Nanobody mutations at a loop and helix of a RidA family protein

The surface this nanobody covers on its target, a RidA family protein, has two parts. One is a proline-rich loop near the N terminus, which offers small side chains and exposed backbone. The other is a helix and its neighbouring strands, where hydrophobic residues mix with polar ones and an arginine. All structures and outcomes described here are computed predictions, and none has been measured.

Target sequence: MKSTPIDPATLSNPAAPFSQGMLTSSGATWLHISGQISGEGACEDQAKTVWNQITQVLKEAGMEIRNLVKINQYIVAGTDVSAYTKIRNSFIDGHRPANTLVLVPALAGEGVLLEVEAVAAKF

Starting nanobody: EVQVVESGGGLVQPGGSLRLSCAASGFSFSSSYVSVGWYRQAPGNQHERVAIITSDGKTEYPDSVKGRFTISRDNAKNTGYLQMNSLKSEDTAVYYCATNVGKYEDYRIIYWGQGTQVTVSS

Predicted starting complex, target first:
């Protein structure tokens, strides 16, 4: 048993790296992942660090990337968003959680360009 | 101003063919994140997607039209196409082009055309 993508035909695009919704039935174990950041390096370096940290939190909970149901991504305006998403996509490896990505004026922390929080579910 | 305009609809006999065109302006198909989709709606039904082509050329079709319909795109002309062969009466519908356009792969806006009628009858 696993979470189910909900993709109304007129709202969805199979090329998009996310589902319009992720439906999780009762009985799942839930993991809420705090926002992950790195204050060092360029966008690509920070993205690799952040996604490695997400993977570590998942593993500690007995979960994996395929268990992600929602990700929220906060990118400082002016950052190369495509550079970030390229790194993210290598970790996500075709999995399509529900997705929010927004541009923000700043994040808490010197040199921090991006922050990612997430929710995972496993049966 | 963004515009998406369909053409090529009409009356055709069963077994016949039509080619629909989807001309777009106000954005470029050459941007990294443009997908072109064709949808149809018959009276009393919801929209059904009958074809989609992504910016990297990947295509998808439902079983109801697979093997009969072919989607393509010409980025230089900013135009998508739907070749409809072996048409059946159940293909009768208004056909809409919709483009899914984004500056980023996570951000997409859908622009819909006005629709073109396809009628398959003897």
């Amino acid at each position: 048993m696993k979470s189910t993508p909900i993709d109304p035909a007129t709202l969805s695009n199979p090329a998009a790296p996310f589902s319009q919704g992720m439906l999780t039935s009762s009985g799942a174990t839930w993991l809420h992942i705090s926002g992950q950041i790195s204050g060092e390096g360029a966008c690509e370096d920070q993205a690799k660090t952040v996604w490695n940290q997400i993977t570590q939190v998942l593993k500690e909970a007995g979960m994996e990337i395929r268990n992600l149901v929602k990700i929220n991504q906060y990118i400082v305006a002016g950052t190369d968003v495509s550079a970030y998403t390229k790194i993210r996509n290598s970790f996500i490896d075709g999995h399509r959680p529900a997705n929010t990505l927004v541009l923000v004026p700043a994040l808490a922390g010197e040199g921090v360009l991006l922050e990612v929080e997430a929710v995972a579910a496993k049966f | 101003e963004v515009q998406v305009v369909e053409s090529g609809g009409g009356l055709v006999q069963p077994g016949g063919s039509l080619r629909l065109s989807c001309a777009a302006s106000g954005f470029s198909f050459s941007s990294s994140y443009v997908s072109v989709g064709w949808y149809r709606q018959a009276p009393g039904n919801q929209h059904e997607r009958v074809a989609i082509i992504t910016s990297d050329g990947k295509t998808e079709y439902p079983d109801s039209v697979k093997g009969r319909f072919t989607i393509s795109r010409d980025n230089a002309k900013n135009t998508g196409y739907l070749q409809m062969n072996s048409l059946k009466s159940e293909d009768t519908a208004v056909y809409y082009c919709a483009t899914n356009v984004g500056k980023y792969e996570d951000y997409r806006i859908i622009y819909w055309g006005q629709g073109t009628q396809v009628t398959v009858s003897s």

Numbering runs sequentially along each chain and follows no antibody scheme. At the start, the nanobody's framework and all three CDRs meet the target loop between Thr10 and Ala15, while its CDR3 residues Tyr104, Glu105 and Asp106 reach the helix and strands.

The first variant combines Y104V and I110Y in CDR3, and its predicted affinity is much lower than the starting design's. Binder Tyr104 originally rests against target Val81, and binder Ile110 against target Leu11. With one side chain shortened and the other enlarged, the nanobody cannot be placed reliably, and neither mutation can be singled out.

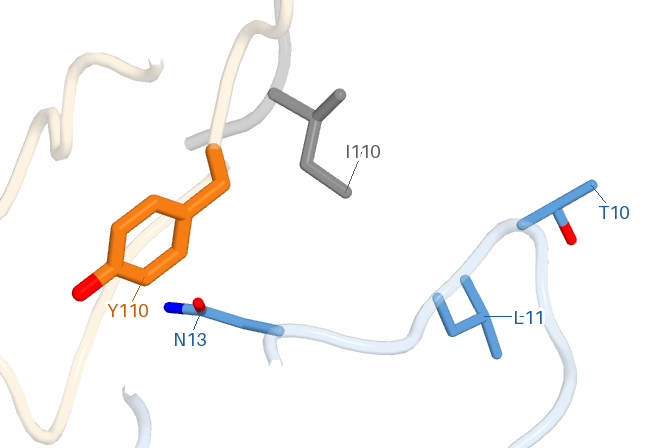
I110Y is shown near target Thr10, Leu11 and Asn13, with the old side chain gray, the new one orange and target residues blue. These views use one predicted model apiece and draw its polar contacts as dashes; the description keeps to bonds found in a majority of the models.

Y107T with R108Q, also in CDR3, is expected to enhance affinity, and the pair becomes the running best. Neither original residue holds a steady contact, whereas Thr107 grazes target Leu101 and Gln108 grazes target Asn13. Binder Asp106 also gains a hydrogen bond to target Gln73. Smaller side chains may let CDR3 settle more comfortably, though their contributions cannot be separated.

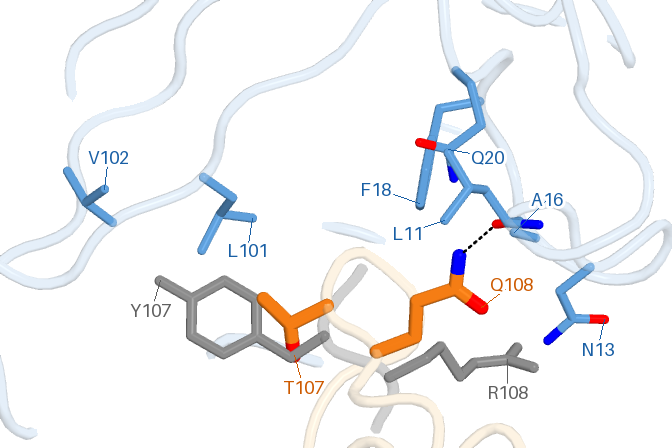
R108Q and Y107T are shown with nearby target residues, including Leu11, Asn13, Phe18 and Leu101.

Pairing Y33S in CDR1 with D106W is predicted to destabilize the complex severely. Binder Tyr33 only brushes target Ser82, but Asp106 forms a salt bridge with the target's Arg88, hydrogen-bonds to its Gln73 and Asn99, and lies against its Leu101. The variant has no trustworthy binding geometry. A bulky indole in that polar site is the likelier cause, although both residues change together.

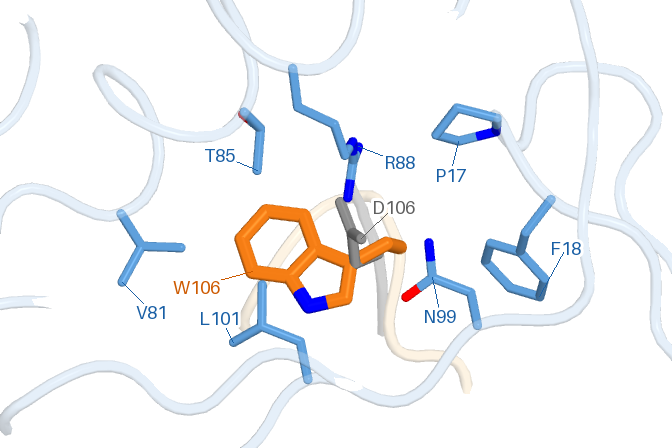
D106W is shown among target residues including Phe18, Arg88, Asn99 and Leu101.

E105P underperforms the running best in silico. The binder's glutamate reaches the target helix, pairing with Arg88 and hydrogen-bonding to Thr85 and Asn89. Proline keeps only the contact with target Pro17, and the bond from binder Asp106 to target Gln73 disappears too. The missing carboxylate and a stiffer backbone could both contribute.

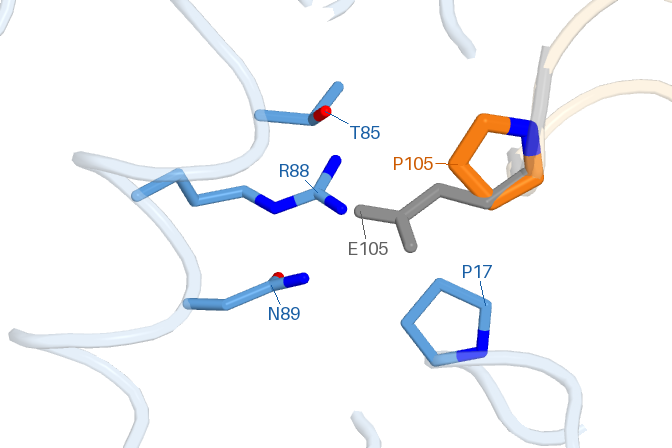
E105P is shown with target Pro17, Thr85, Arg88 and Asn89.

With S35A in CDR1, predicted affinity is higher, and the mutation is carried forward. Serine hydrogen-bonds to target Asn13, which alanine scarcely reaches, so the contacts do not explain the gain. Possibly that bond does not repay the cost of taking the hydroxyl out of water.

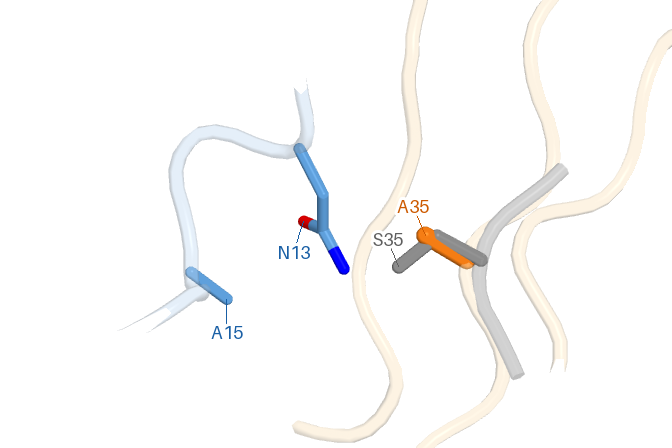
S35A is shown beside target Asn13 and Ala15.

D106E is expected to reduce affinity sharply. Glutamate retains the salt bridge to target Arg88 and the contact with Leu101, and adds one with Phe18, but loses the hydrogen bonds to target Gln73 and Asn99. Binder Asn100 also comes away from target Asn13. The charge is unchanged, so the extra methylene probably carries the carboxylate past its hydrogen-bond partners.

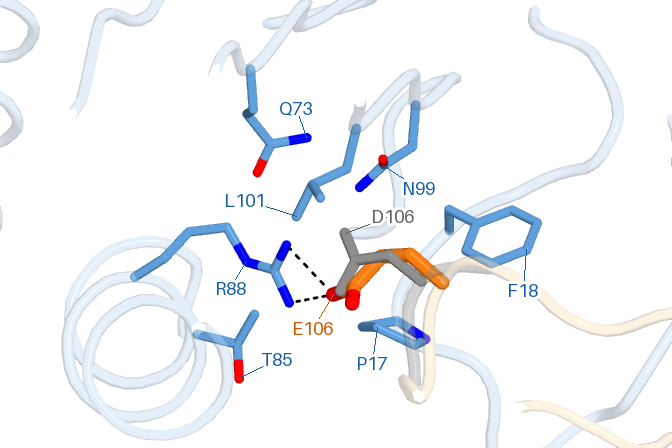
D106E is shown with target residues including Phe18, Gln73, Arg88 and Asn99.

Y104V, now on its own, is predicted to destabilize the complex. In the running best, the tyrosine spans target Val81 and Leu103, while valine reaches only Val81. Binder Glu105 gains contact with target Thr85, but binder Arg49 loses its hydrogen bond to the backbone of target Ala9. The aromatic ring seems better sized for this hydrophobic patch.

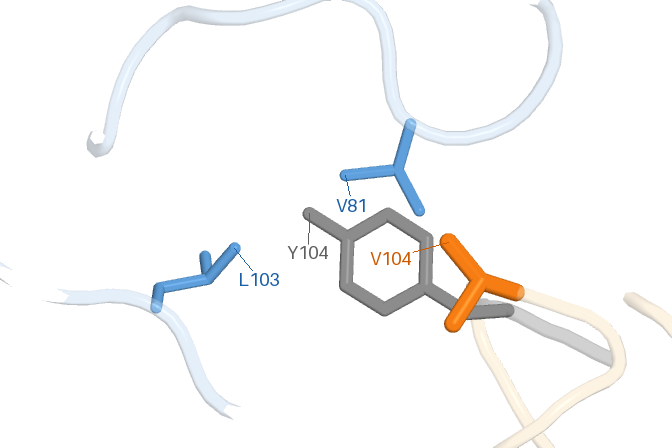
Y104V is shown against target Val81 and Leu103.

Predicted affinity is lower with Q108T. At this stage binder Gln108 lies against target Asn13 and hydrogen-bonds to it. Threonine makes no lasting contact, and binder Asp106 loses its bond to target Gln73. A short, branched side chain apparently cannot reach the loop as the amide does.

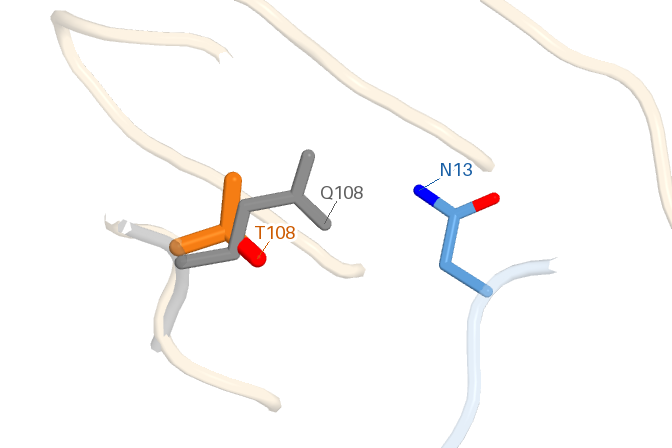
Q108T is shown next to target Asn13.

E105G underperforms by a wide margin in silico. Glycine removes the side chain that touches the target's Pro17, pairs with its Arg88 and bonds to its Asn89, and no dependable placement of the nanobody emerges. Added flexibility in CDR3 may compound the loss.

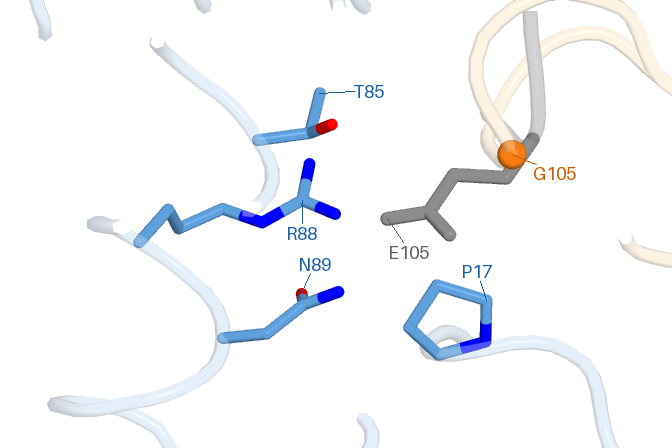
E105G is shown with target Pro17, Thr85, Arg88 and Asn89.

N100F, in CDR3, is predicted to stabilize the complex and joins the running best. Asparagine touches only target Asn13, whereas phenylalanine lies along the target's Thr10, Leu11, Ser12 and Asn13. The binder's framework Tyr39 also gains contact with target Ala9. The broad ring plausibly fills space along the loop that the small amide leaves open.

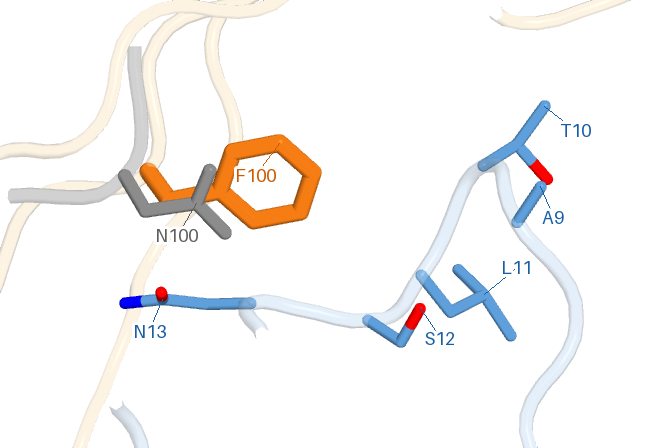
N100F is shown alongside target Ala9, Thr10, Leu11, Ser12 and Asn13.

Together, E60S in CDR2 and E105V are expected to reduce affinity greatly. Serine gives up the glutamate's contact with target Pro14. Valine still touches target Pro17 and Thr85, but cannot make the hydrogen bonds to Thr85 and Asn89, and binder Asp106 loses its bond to target Gln73. Both parts of the interface lose contacts, so the cost cannot be assigned to one mutation.

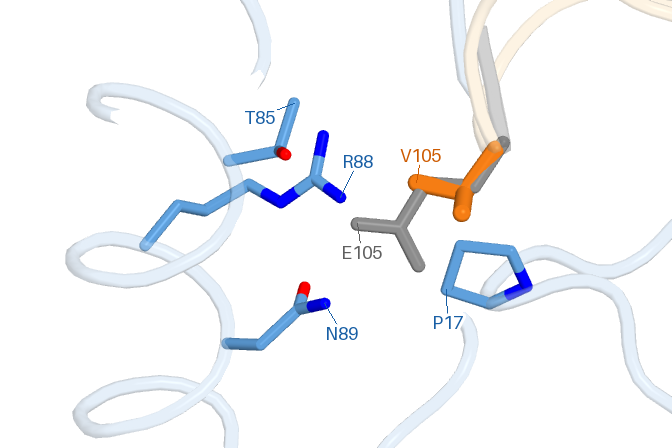
E105V is shown with target Pro17, Thr85, Arg88 and Asn89.

For D106M, predicted affinity is far lower. Methionine fits against target Phe18, Asn99 and Leu101, but makes neither the aspartate's salt bridge nor its hydrogen bonds. Nonpolar contact appears to be poor compensation for leaving the target's polar groups without this partner.

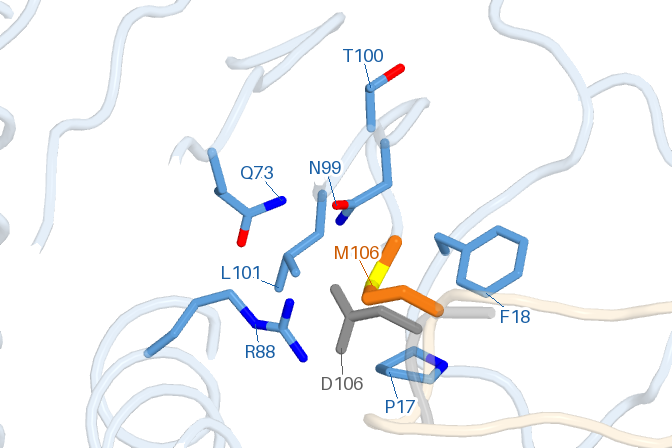
D106M is shown among target residues including Phe18, Gln73, Arg88, Asn99 and Leu101.

D106N is predicted to destabilize the complex strongly. Asparagine has nearly the shape of aspartate and keeps the bond to target Asn99 and the contact with Leu101. However, the salt bridge to target Arg88 becomes a hydrogen bond, and the bond to target Gln73 is gone. Read alongside D106E, this suggests that the site needs both negative charge and short reach.

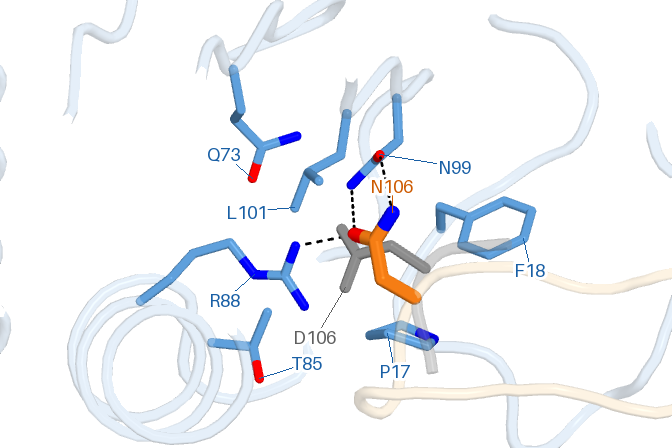
D106N is shown with target residues including Gln73, Arg88, Asn99 and Leu101.

T54F, in CDR2, underperforms in silico. Threonine rests on target Ala15, and phenylalanine extends onto Pro14 as well. Binder Arg49 also gains contact with that proline, but binder Ile52 and Glu60 lose it, and binder Phe100 leaves target Thr10. Here a large ring seems to displace neighbours that already fit.

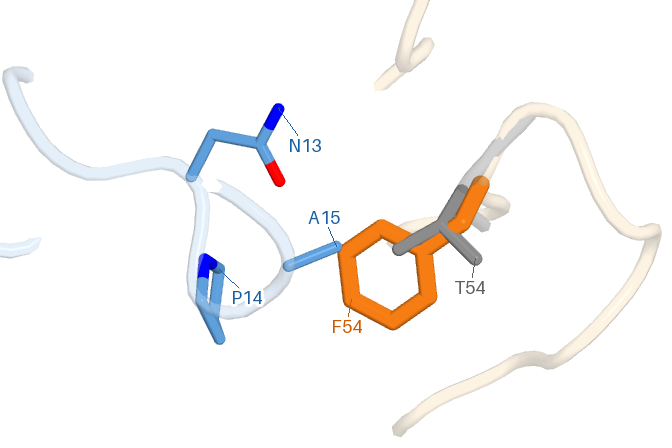
T54F is shown near target Asn13, Pro14 and Ala15.

Q108N leaves predicted affinity essentially unchanged, and the running best keeps glutamine. Binder Gln108 now hydrogen-bonds to the backbone of target Leu11 and lies against target Phe18, and asparagine does both. Binder Asp106 loses its bond to target Gln73, which suggests that this bond alone does not account for the losses in other variants.

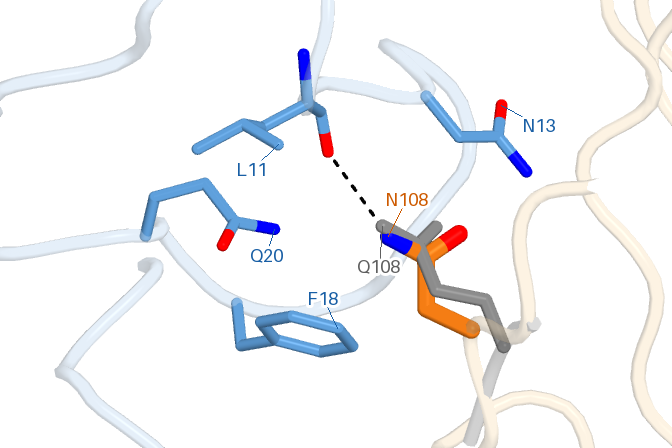
Q108N is shown with target Leu11, Asn13, Phe18 and Gln20.

Combining E105G with T107G is expected to reduce affinity substantially. Binder Gly105 only skims the target loop from Ala16 to Phe18, with no hydrogen bonds to the helix. Binder Gly107 keeps a faint contact with target Phe18 but none with Leu101, and binder Asp106 again loses its bond to target Gln73. The result agrees with E105G alone, leaving the effect of T107G unclear.

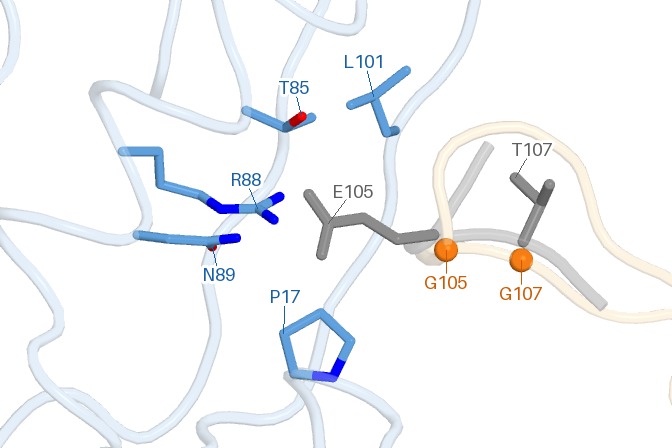
E105G and T107G are shown with target Pro17, Thr85, Arg88, Asn89 and Leu101.

The best design overall carries S35A, N100F, Y107T and R108Q. It far outperforms the starting nanobody in silico, and its interface is modelled with confidence.

Final nanobody: EVQVVESGGGLVQPGGSLRLSCAASGFSFSSSYVAVGWYRQAPGNQHERVAIITSDGKTEYPDSVKGRFTISRDNAKNTGYLQMNSLKSEDTAVYYCATFVGKYEDTQIIYWGQGTQVTVSS

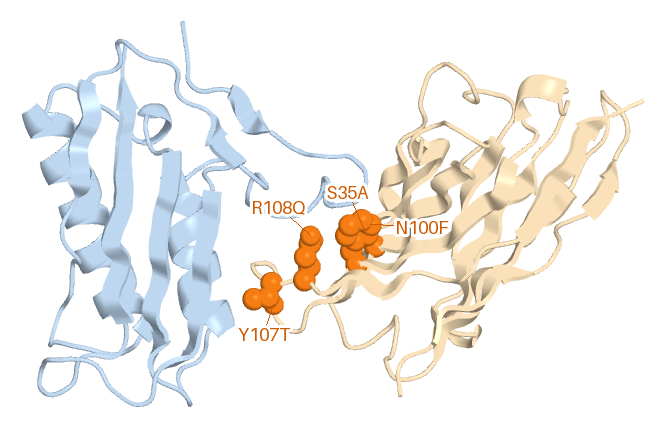
The final complex is shown with the target pale blue, the binder pale orange and the side chains that differ from the start as orange spheres.

Against the target's helix and strands, the predictions favor an acidic CDR3. Aspartate at binder position 106 has the charge and length to engage target Arg88, Gln73 and Asn99 together. Glutamate at 105 reaches target Thr85 and Asn89, and tyrosine at 104 suits the patch around target Val81 better than valine does.

Along the target loop, they favor phenylalanine at binder position 100, alanine at 35 and an amide at 108, with threonine at 107 supported only as part of a pair. The binder's Tyr39, His47, Arg49, Ile52, Glu60, Ile110 and Trp112 complete this surface, though none is varied alone. The predictions argue against lengthening or neutralizing binder Asp106, stripping the polar side chain from 105, placing threonine at 108, or crowding position 54 with a large ring.